Our target is the FKBP-type domain of bovine FKBP2, an enzyme that catalyses cis-trans isomerization of peptide bonds preceding proline. The site is a pocket rich in aromatic and aliphatic side chains, bordered by glutamine-bearing loops and a proline-rich loop.

The target sequence: GDVLHMHYTGKLEDGTEFDSSLPQNQPFVFSLGTGQVIKGWDQGLLGMCEGEKRKLVIPSELGYGERGAPPKIPGGATLVFEVELLKIE

The starting binder, an antibody Fv: VH: QVQLVQSGAEVKKPGSSVKVSCKASGGTFSNYLISWVRQAPGQGLEYLGEVNPGNGKINYNKKFKGRVTITADKSTSTAYMELSSLRSEDTAVYYCAREPLSYVIPGPERMYWGQGTMVTVSS VL: DVVMTQSPLSLPVTLGQPASISCRSSQSVVNSDGLNDLNWFQQRPGQSPRRLIYKAPFRVSGVPDRFSGSGSGTDFTLKISRVEAEDVGVYYCMQDLQLPPTFGQGTKLEIK

Predicted complex (target, then binder):
């Protein structure tokens, strides 16, 4: 339920970047545990502290499943996020 | 349940202005690009502009030459489109739409549309 | 602006039969990443538009697989393999490579 301000970079297992908050100069802001983000984020970010950096390895079941989000995220993809928690509100 | 609810229909005289609101619910407002598209009766779709509420960046269709003003209010999760110097050819249904700005949001390719706001310009 | 030209503009189809809608852009809509910045929208009578195809040929999640997109560059096609009564409406292609994004003039699909 807490509102988190995050920077992140998302990559496929092979290192191909599909998304990042860094180039937009815009932290991603969302409510944790409410389904505003993929399940792997809602589960993987629990217990993070302000200033913490974390690497999330998200299996497809907690990401985009067999369908993926083509073309950038193929079906069955494991997602690797590097995240930094900037602020908890 | 991502929803966009627009303000009601308006009847306006030529030369006046109209301001249409678009209230978003579901998700965090600043994580979605908000765009405005209009449709004249019996005609196709025409892009007016867009706003990124997170960073405030706005793009306009230059066809409108400053007649369109788009704003976003994060505290009320509401985007606005104002069209000034109205003409009869501005009679249309005005839609807001939003789409995720990030692949961390489920269904990042989905686009959500408001119900439309009929603006009639007549003397 | 990039001009998007659809054909046909009116498409009467027998229920259960295939339908095909063509879209041509006045310039390439291929982004530097090699992907098509080409979308297809459906607008059912009295409703707001909805996106069917994004970055052609990819289908938006939840859209029935009887809808498919194909093409590249300047020439694109939306196909409906077996038209159902709920498919009645107007279909638009849209490019979002160049500002402003621009739509085709629409193809009205009707059951004859």
């Amino acid at each position: 339920g807490d509102v988190l301000h995050m920077h992140y970079t998302g990559k496929l297992e092979d290192g191909t970047e599909f998304d990042s908050s860094l180039p937009q100069n815009q932290p991603f802001v969302f409510s944790l545990g409410t389904g505003q983000v993929i399940k792997g984020w809602d589960q993987g970010l629990l217990g993070m502290c302000e200033g913490e950096k974390r690497k999330l390895v998200i299996p497809s079941e907690l990401g985009y499943g067999e369908r993926g989000a083509p073309p950038k995220i193929p079906g069955g993809a494991t997602l690797v996020f590097e995240v930094e928690l900037l602020k908890i509100e | 349940q991502v929803q966009l609810v627009q303000s009601g229909a308006e009847v306006k005289k030529p030369g006046s202005s109209v301001k249409v609101s678009c209230k978003a619910s579901g998700g965090t407002f600043s994580n979605y690009l908000i765009s405005w598209v209009r449709q004249a009766p019996g005609q196709g779709l025409e892009y007016l502009g867009e706003v990124n509420p997170g960073n405030g960046k706005i793009n306009y269709n230059k066809k409108f030459k400053g007649r369109v003003t788009i704003t976003a209010d994060k505290s009320t999760s509401t985007a606005y489109m104002e069209l000034s110097s109205l003409r009869s050819e501005d009679t249309a249904v005005y839609y807001c739409a939003r789409e995720p700005l990030s692949y961390v949001i489920p269904g990042p390719e989905r686009m959500y549309w408001g119900q439309g706001t009929m603006v009639t310009v007549s003397s | 602006d990039v001009v998007m030209t659809q054909s046909p503009l009116s498409l009467p189809v027998t229920l259960g039969q295939p339908a095909s809608i063509s879209c041509r852009s006045s310039q390439s809509v291929v982004n530097s990443d090699g992907l098509n910045d080409l979308n297809w929208f459906q607008q059912r009578p009295g409703q707001s538009p909805r996106r069917l195809i994004y970055k052609a040929p990819f289908r938006v999640s939840g859209v029935p697989d009887r809808f498919s997109g194909s093409g590249s560059g300047t020439d694109f096609t939306l196909k409906i393999s077996r038209v159902e009564a709920e498919d009645v409406g107007v279909y638009y292609c849209m490019q979002d490579l160049q500002l402003p994004p621009t739509f085709g003039q629409g193809t009205k699909l009707e059951i004859k």

Every structure and outcome we discuss is computed, and none is measured. Residues are numbered sequentially along each chain, without an antibody numbering scheme.

At the start, heavy-chain CDR-H3 reaches into the pocket, among the target's Tyr8, Phe28, Trp41 and Phe81. The other heavy-chain loops meet the rim near the target's Gln26, Val29 and Gln36, while the light chain lies against its Arg67, Pro70 and Pro71. Each candidate is made from, and compared with, the best design so far, the incumbent.

## Candidate 1

We begin with heavy-chain p.Asn52Leu + p.Glu109Gln + light-chain p.Leu35Val, and predicted binding is about the same. The heavy-chain positions, in CDR-H2 and CDR-H3, give up only glancing contacts with the target's Gln26 and Arg67. In CDR-L1, the smaller valine still rests on the target's Pro71. The starting design remains the incumbent.

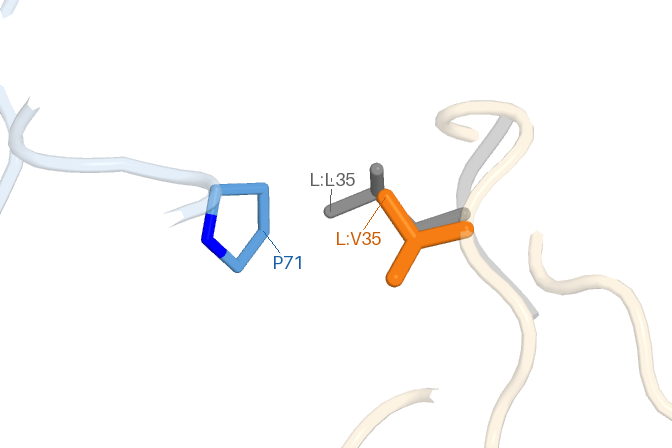
Light-chain p.Leu35Val beside target Pro71, with the old side chain gray, the new one orange and the target blue. Each close-up shows one of several predicted models, with close polar atoms joined by dashes; the text goes by what most predictions agree on, which may be fewer bonds.

## Candidate 2

With heavy-chain p.Ile105Glu + p.Pro106Ile + light-chain p.Val60Tyr, the modelled interface deteriorates sharply. The original CDR-H3 pair covers the target's Phe28, Val37 and Ile38, while the CDR-L2 valine only brushes its Arg67. The mutant cannot be placed reliably. Burying a charge against hydrophobic surface is one plausible cause.

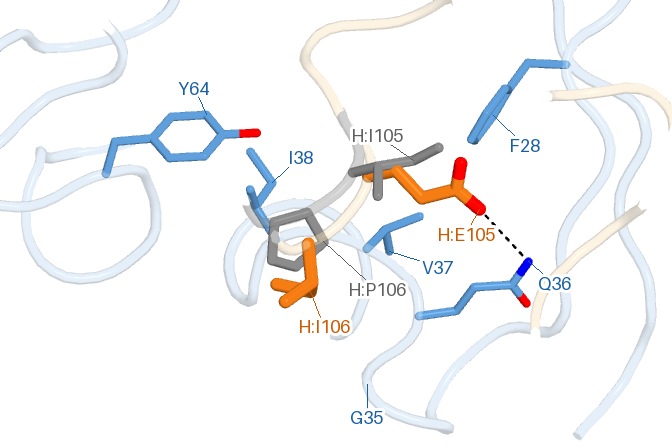
Heavy-chain p.Ile105Glu + p.Pro106Ile with target Phe28, Val37, Ile38 and Tyr64.

## Candidate 3

Heavy-chain p.Ile34Asn + p.Gly54Ala + light-chain p.Phe58Asn is predicted to bind far worse. Beforehand, the CDR-L2 phenylalanine lies on the target's Pro70 and Pro71, the CDR-H2 glycine grazes its Gln26, and the CDR-H1 isoleucine makes no lasting contact. Afterwards the binding geometry is uncertain, so we cannot trace the damage.

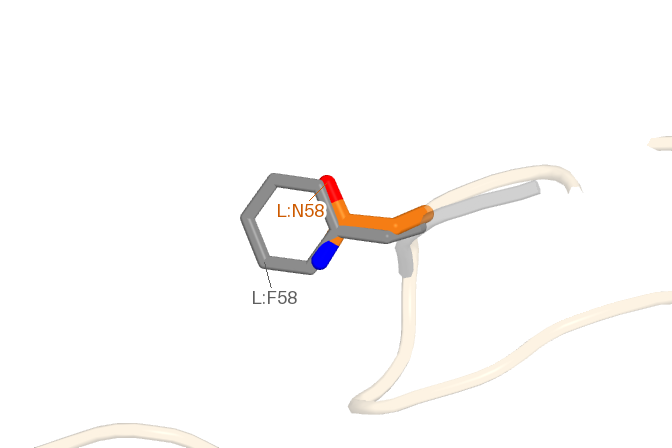
Light-chain p.Phe58Asn, with the old binder overlaid on the new pose and no target residue near enough to draw.

## Candidate 4

Next comes heavy-chain p.Ser102Met + p.Ile105Ser + p.Pro108Phe, all in CDR-H3, and predicted binding is much worse. The original serine hydrogen-bonds to the target's Tyr8 and Asp19, the isoleucine meets its Phe28, and the proline its Tyr64 and Ala69. No dependable arrangement emerges. Methionine cannot replace those hydroxyl bonds, though any of these mutations could contribute.

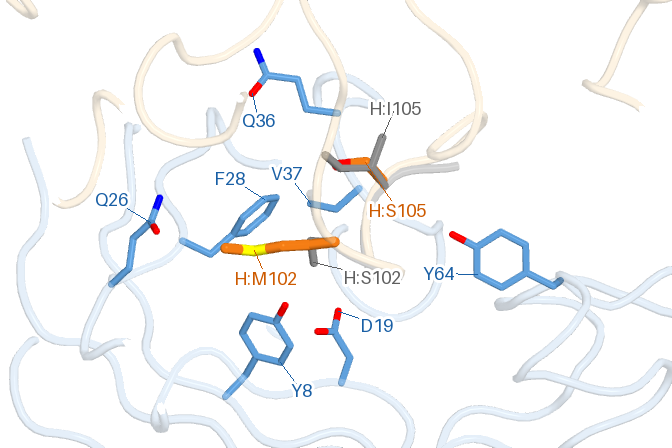
Heavy-chain p.Ser102Met + p.Ile105Ser with target Tyr8, Asp19, Phe28 and Tyr64.

## Candidate 5

Under heavy-chain p.Asn52Tyr + p.Tyr103Glu + light-chain p.Phe58Ile, the modelled interface deteriorates greatly. The CDR-H3 glutamate keeps tyrosine's backbone bonds and its packing with the target's Phe18 and Asp19, but loses Ala69, Lys72 and Ile73. The new CDR-H2 tyrosine finds no stable partner, and the isoleucine retains the target's prolines. Suspicion therefore falls on the missing CDR-H3 ring.

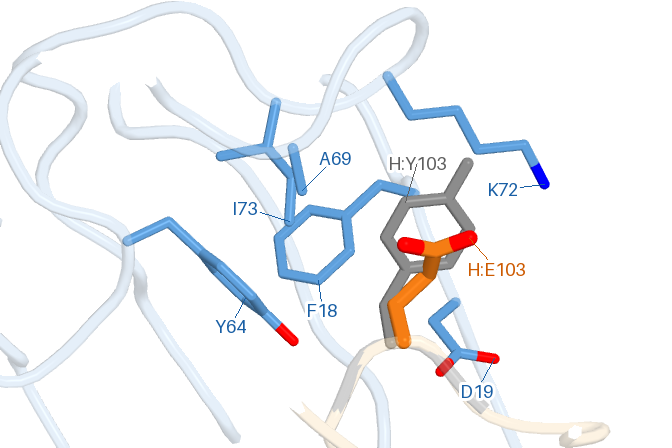
Heavy-chain p.Tyr103Glu with target Phe18, Asp19, Ala69, Lys72 and Ile73.

## Candidate 6

Heavy-chain p.Asn31Met is predicted to bind far worse. This CDR-H1 asparagine sits against the target's Phe28 and hydrogen-bonds to the backbone of its Val29. With methionine, the antibody's placement becomes doubtful. Since nothing else is mutated, we can infer that this spot favors a short, hydrogen-bonding side chain.

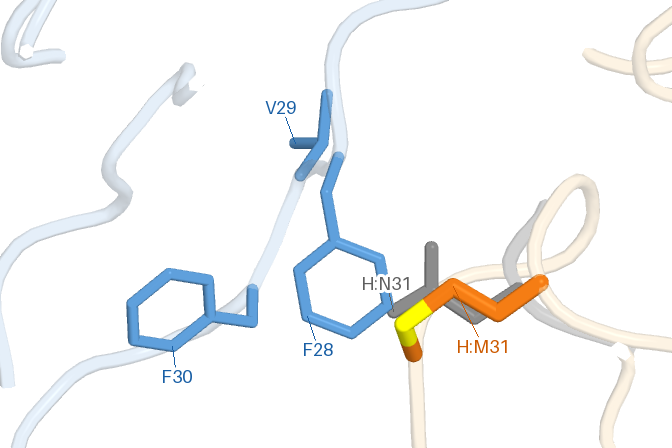
Heavy-chain p.Asn31Met with target Phe28, Val29 and Phe30.

## Candidate 7

For heavy-chain p.Gly27Ile + p.Val104Phe + p.Ile105Val, predicted binding is much worse. Heavy-chain Val104 normally nestles among the target's Tyr8, Phe28, Trp41 and Phe81, with its neighboring isoleucine also on Phe28; the CDR-H1 glycine merely skims the target's Gln36. Phenylalanine may overfill the pocket, but we have no trustworthy complex to check.

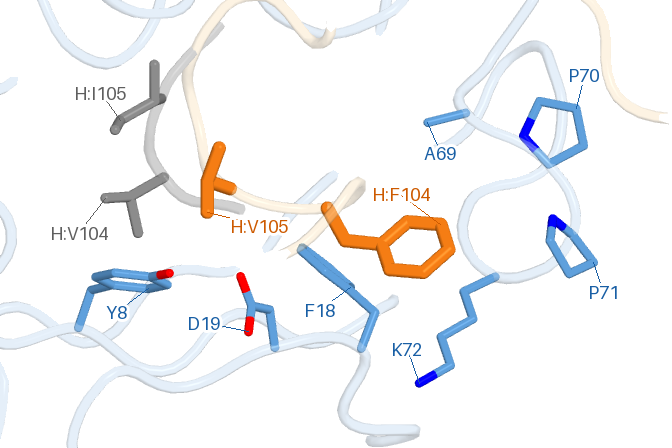
Heavy-chain p.Val104Phe + p.Ile105Val, with the old binder overlaid on the new pose, near target Tyr8, Phe18, Asp19 and Pro70.

## Candidate 8

Heavy-chain p.Asn52Asp + light-chain p.Asn31Asp + p.Phe58Asn leaves predicted binding essentially unchanged. Neither new aspartate, in CDR-H2 or CDR-L1, holds a target contact. The CDR-L2 asparagine lets go of the target's Pro71 but keeps Pro70, so this edge appears to tolerate a smaller, polar residue.

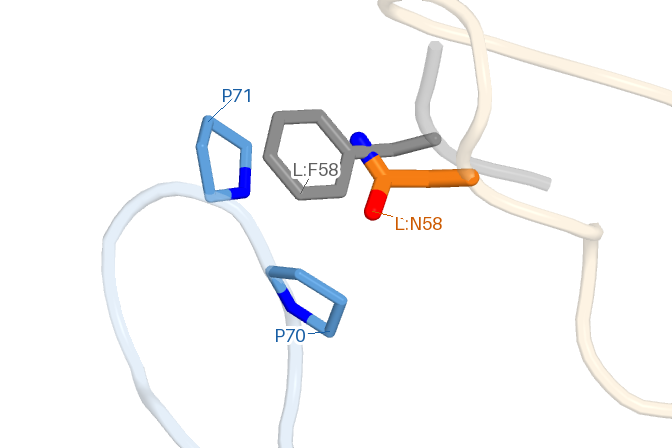
Light-chain p.Phe58Asn with target Pro70 and Pro71.

## Candidate 9

Now take light-chain p.Phe58Asn alone: it is predicted to bind about as well as the incumbent. Again the target's Pro70 stays covered and Pro71 is released, while light-chain Ser61 gains a hydrogen bond to target Arg67. Candidate 3's loss thus probably involves its heavy-chain mutations.

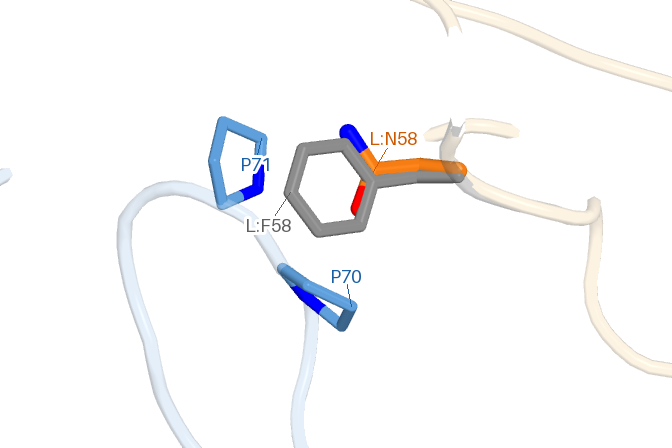
Light-chain p.Phe58Asn as a single mutation, beside target Pro70 and Pro71.

## Candidate 10

With heavy-chain p.Gly27Asn + p.Pro106Ser + light-chain p.Tyr54Val, the modelled interface deteriorates severely. The asparagine now leans on the target's Gln36, and the serine bonds to it backbone to backbone, but proline's packing against the target's Val37 and Ile38 disappears. In the light-chain framework, valine loses tyrosine's hydrogen bond and close fit to target Pro70. The new contacts apparently cannot repay these losses.

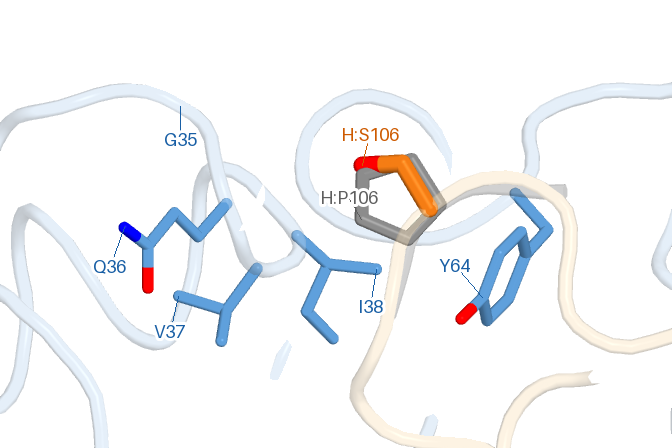
Heavy-chain p.Pro106Ser with target Gln36, Val37 and Ile38.

## Candidate 11

Light-chain p.Leu99Phe is predicted to bind slightly better, and becomes the incumbent. Neither side chain at this CDR-L3 position engages the target consistently, so contacts do not explain the gain. The larger ring might help support neighboring loops.

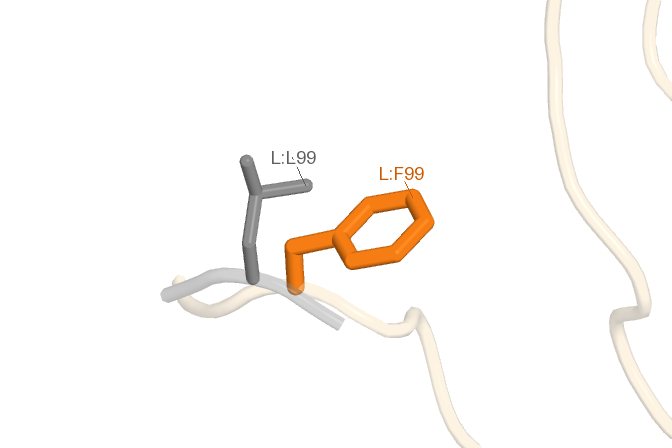
Light-chain p.Leu99Phe, with no target residue near enough to draw.

## Candidate 12

Heavy-chain p.Gly54Tyr makes no real difference to predicted binding, and is not kept. Where glycine hardly reaches the target's Gln26, tyrosine lies against both Gln26 and Pro27. Meanwhile light-chain Arg59 loses its backbone bond to target Arg67, perhaps offsetting the added CDR-H2 packing.

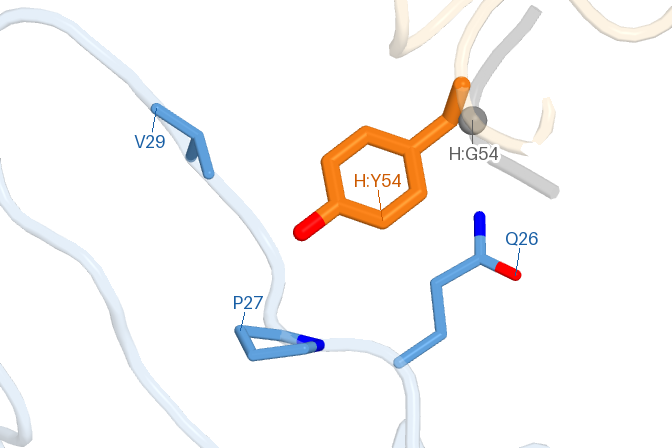
Heavy-chain p.Gly54Tyr with target Gln26, Pro27 and Val29.

## Candidate 13

With heavy-chain p.Asn52Asp + p.Pro108Val + light-chain p.Leu35Asp, the modelled interface improves, and all three mutations carry forward. The CDR-H2 aspartate just reaches the target's Gln26, the CDR-H3 valine keeps its Tyr64 but drops Ala69, and the CDR-L1 aspartate still meets its Pro71. These contacts hardly explain the gain. Added negative charge may suit the target loop bearing Arg67 and Lys72, but no mutation is isolated.

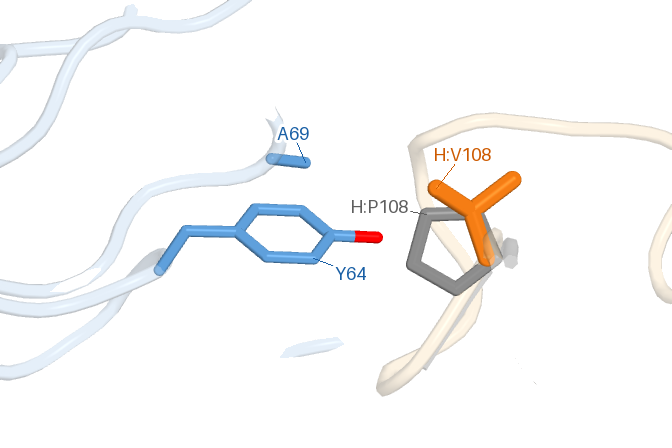
Heavy-chain p.Pro108Val with target Tyr64 and Ala69.

## Candidate 14

Heavy-chain p.Asn55His + p.Pro106Asp + p.Val108Tyr is predicted to bind worse. In CDR-H2, histidine shifts a hydrogen bond from the target's Gln26 to Gln24. In CDR-H3, aspartate trades packing on the target's Val37 and Ile38 for a backbone bond to Gln36, and tyrosine scarcely meets Tyr64. A salt bridge between heavy-chain Glu109 and target Arg67 also goes. As in candidate 10, uncovering hydrophobic surface may be costly.

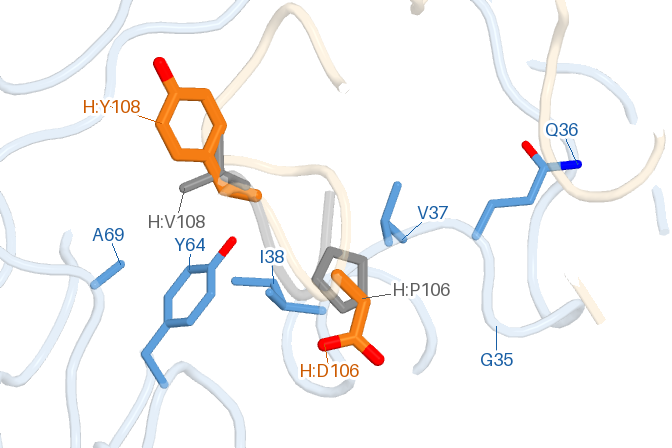
Heavy-chain p.Pro106Asp + p.Val108Tyr with target Gln36, Val37, Ile38 and Tyr64.

## Candidate 15

After light-chain p.Asp33Glu, predicted binding holds level, and the incumbent stays. The longer CDR-L1 side chain turns a faint contact with the target's Lys72 into a salt bridge. However, heavy-chain Glu109 loses its bridge to target Arg67, so the changes may cancel.

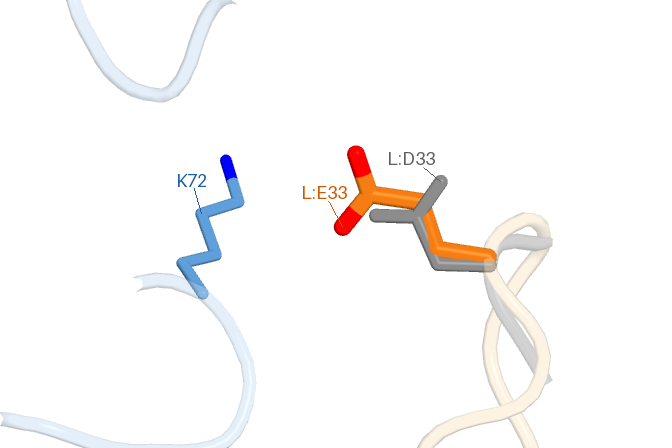
Light-chain p.Asp33Glu with target Lys72.

## Candidate 16

Heavy-chain p.Gly107Asp + light-chain p.Asp33Glu + p.Pro101Tyr improves the modelled interface slightly, giving us a new incumbent. Like their predecessors, the CDR-H3 aspartate only grazes the target's Tyr64 and the glutamate its Lys72, while the CDR-L3 tyrosine has no regular partner. Heavy-chain Gly54 gains a backbone hydrogen bond to target Gln26, so the benefit may be indirect.

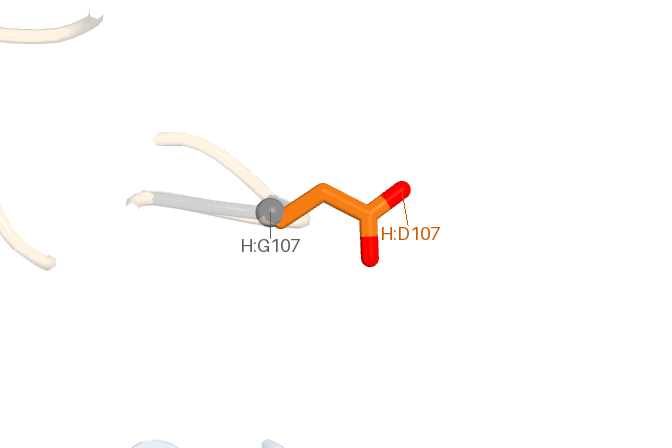
Heavy-chain p.Gly107Asp, with no target residue near enough to draw.

## Candidate 17

Consider heavy-chain p.Tyr103Pro + p.Val108Pro + light-chain p.Phe58Tyr, which is predicted to bind worse. The latter two mutations preserve their contacts. Proline at heavy-chain 103, however, abandons the target's Phe18, Ala69, Lys72 and Ile73 and loses the backbone bond to Asp19. Having neither an aromatic ring nor an amide hydrogen, it is the likeliest cause.

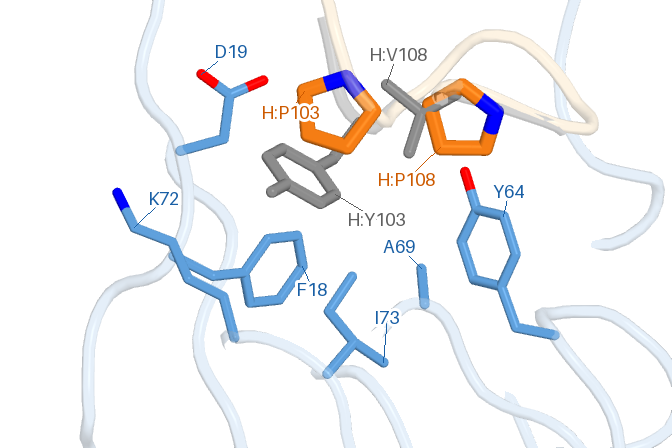
Heavy-chain p.Tyr103Pro + p.Val108Pro with target Phe18, Asp19, Tyr64 and Ile73.

## Candidate 18

With heavy-chain p.Gly27Tyr, the modelled interface deteriorates. Tyrosine, like glycine, only brushes the target's Gln36. Yet heavy-chain Thr28, Gly54 and Ser102 lose hydrogen bonds to target Gln36, Gln26 and Asp19, respectively. Glycine may permit a CDR-H1 shape that larger residues disturb, which would also fit candidates 7 and 10.

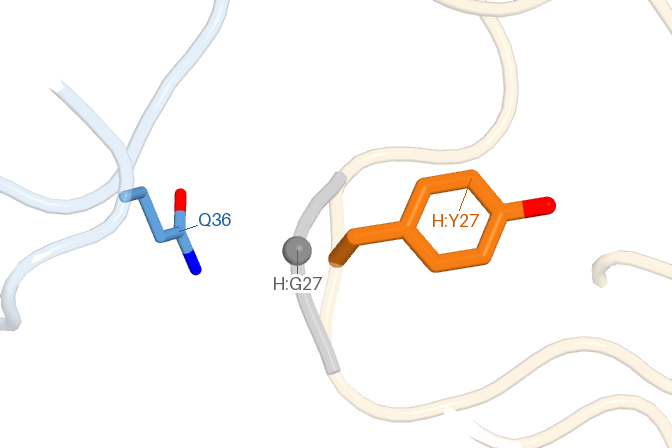
Heavy-chain p.Gly27Tyr with target Gln36.

## What this target wants

The best design is candidate 16, predicted to bind far better than the start, with a confidently modelled interface. It carries heavy-chain p.Asn52Asp + p.Gly107Asp + p.Pro108Val and light-chain p.Asp33Glu + p.Leu35Asp + p.Leu99Phe + p.Pro101Tyr.

Its sequence: VH: QVQLVQSGAEVKKPGSSVKVSCKASGGTFSNYLISWVRQAPGQGLEYLGEVDPGNGKINYNKKFKGRVTITADKSTSTAYMELSSLRSEDTAVYYCAREPLSYVIPDVERMYWGQGTMVTVSS VL: DVVMTQSPLSLPVTLGQPASISCRSSQSVVNSEGDNDLNWFQQRPGQSPRRLIYKAPFRVSGVPDRFSGSGSGTDFTLKISRVEAEDVGVYYCMQDLQFPYTFGQGTKLEIK

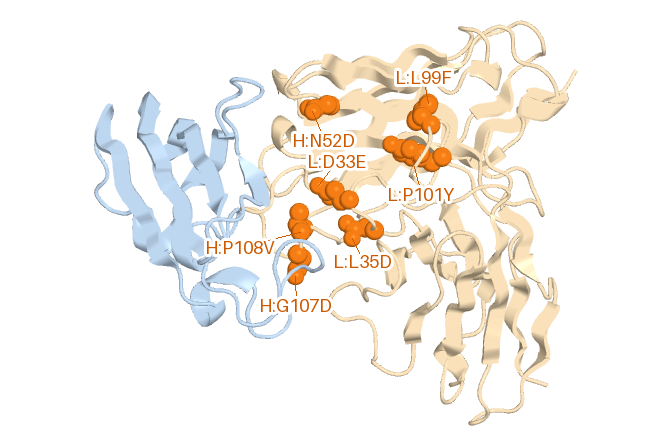
The final complex, with the target pale blue, the binder pale orange and side chains that differ from the start as orange spheres.

The predictions favor preserving the heavy-chain CDR-H3 core. That means a small hydroxyl at 102 for the target's Tyr8 and Asp19, an aromatic ring at 103 spanning its Phe18 and Ile73, and a compact hydrophobe at 104 in the pocket. It also means isoleucine at 105 against the target's Phe28, and proline at 106 over its Val37 and Ile38. These preferences are inferred from combined mutations, whereas single mutations support keeping heavy-chain Asn31 and Gly27.

Around that core, the predictions favor keeping light-chain Tyr54 on the target's Pro70 and a modest nonpolar residue at heavy-chain 108 on its Tyr64. Light-chain positions 35 and 58 accept varied chemistry, and the modelled gains accompany peripheral acidic residues and CDR-L3 aromatics. What we should avoid is extra bulk or charge in the pocket, and trading its hydrophobic packing for polar contacts at the rim.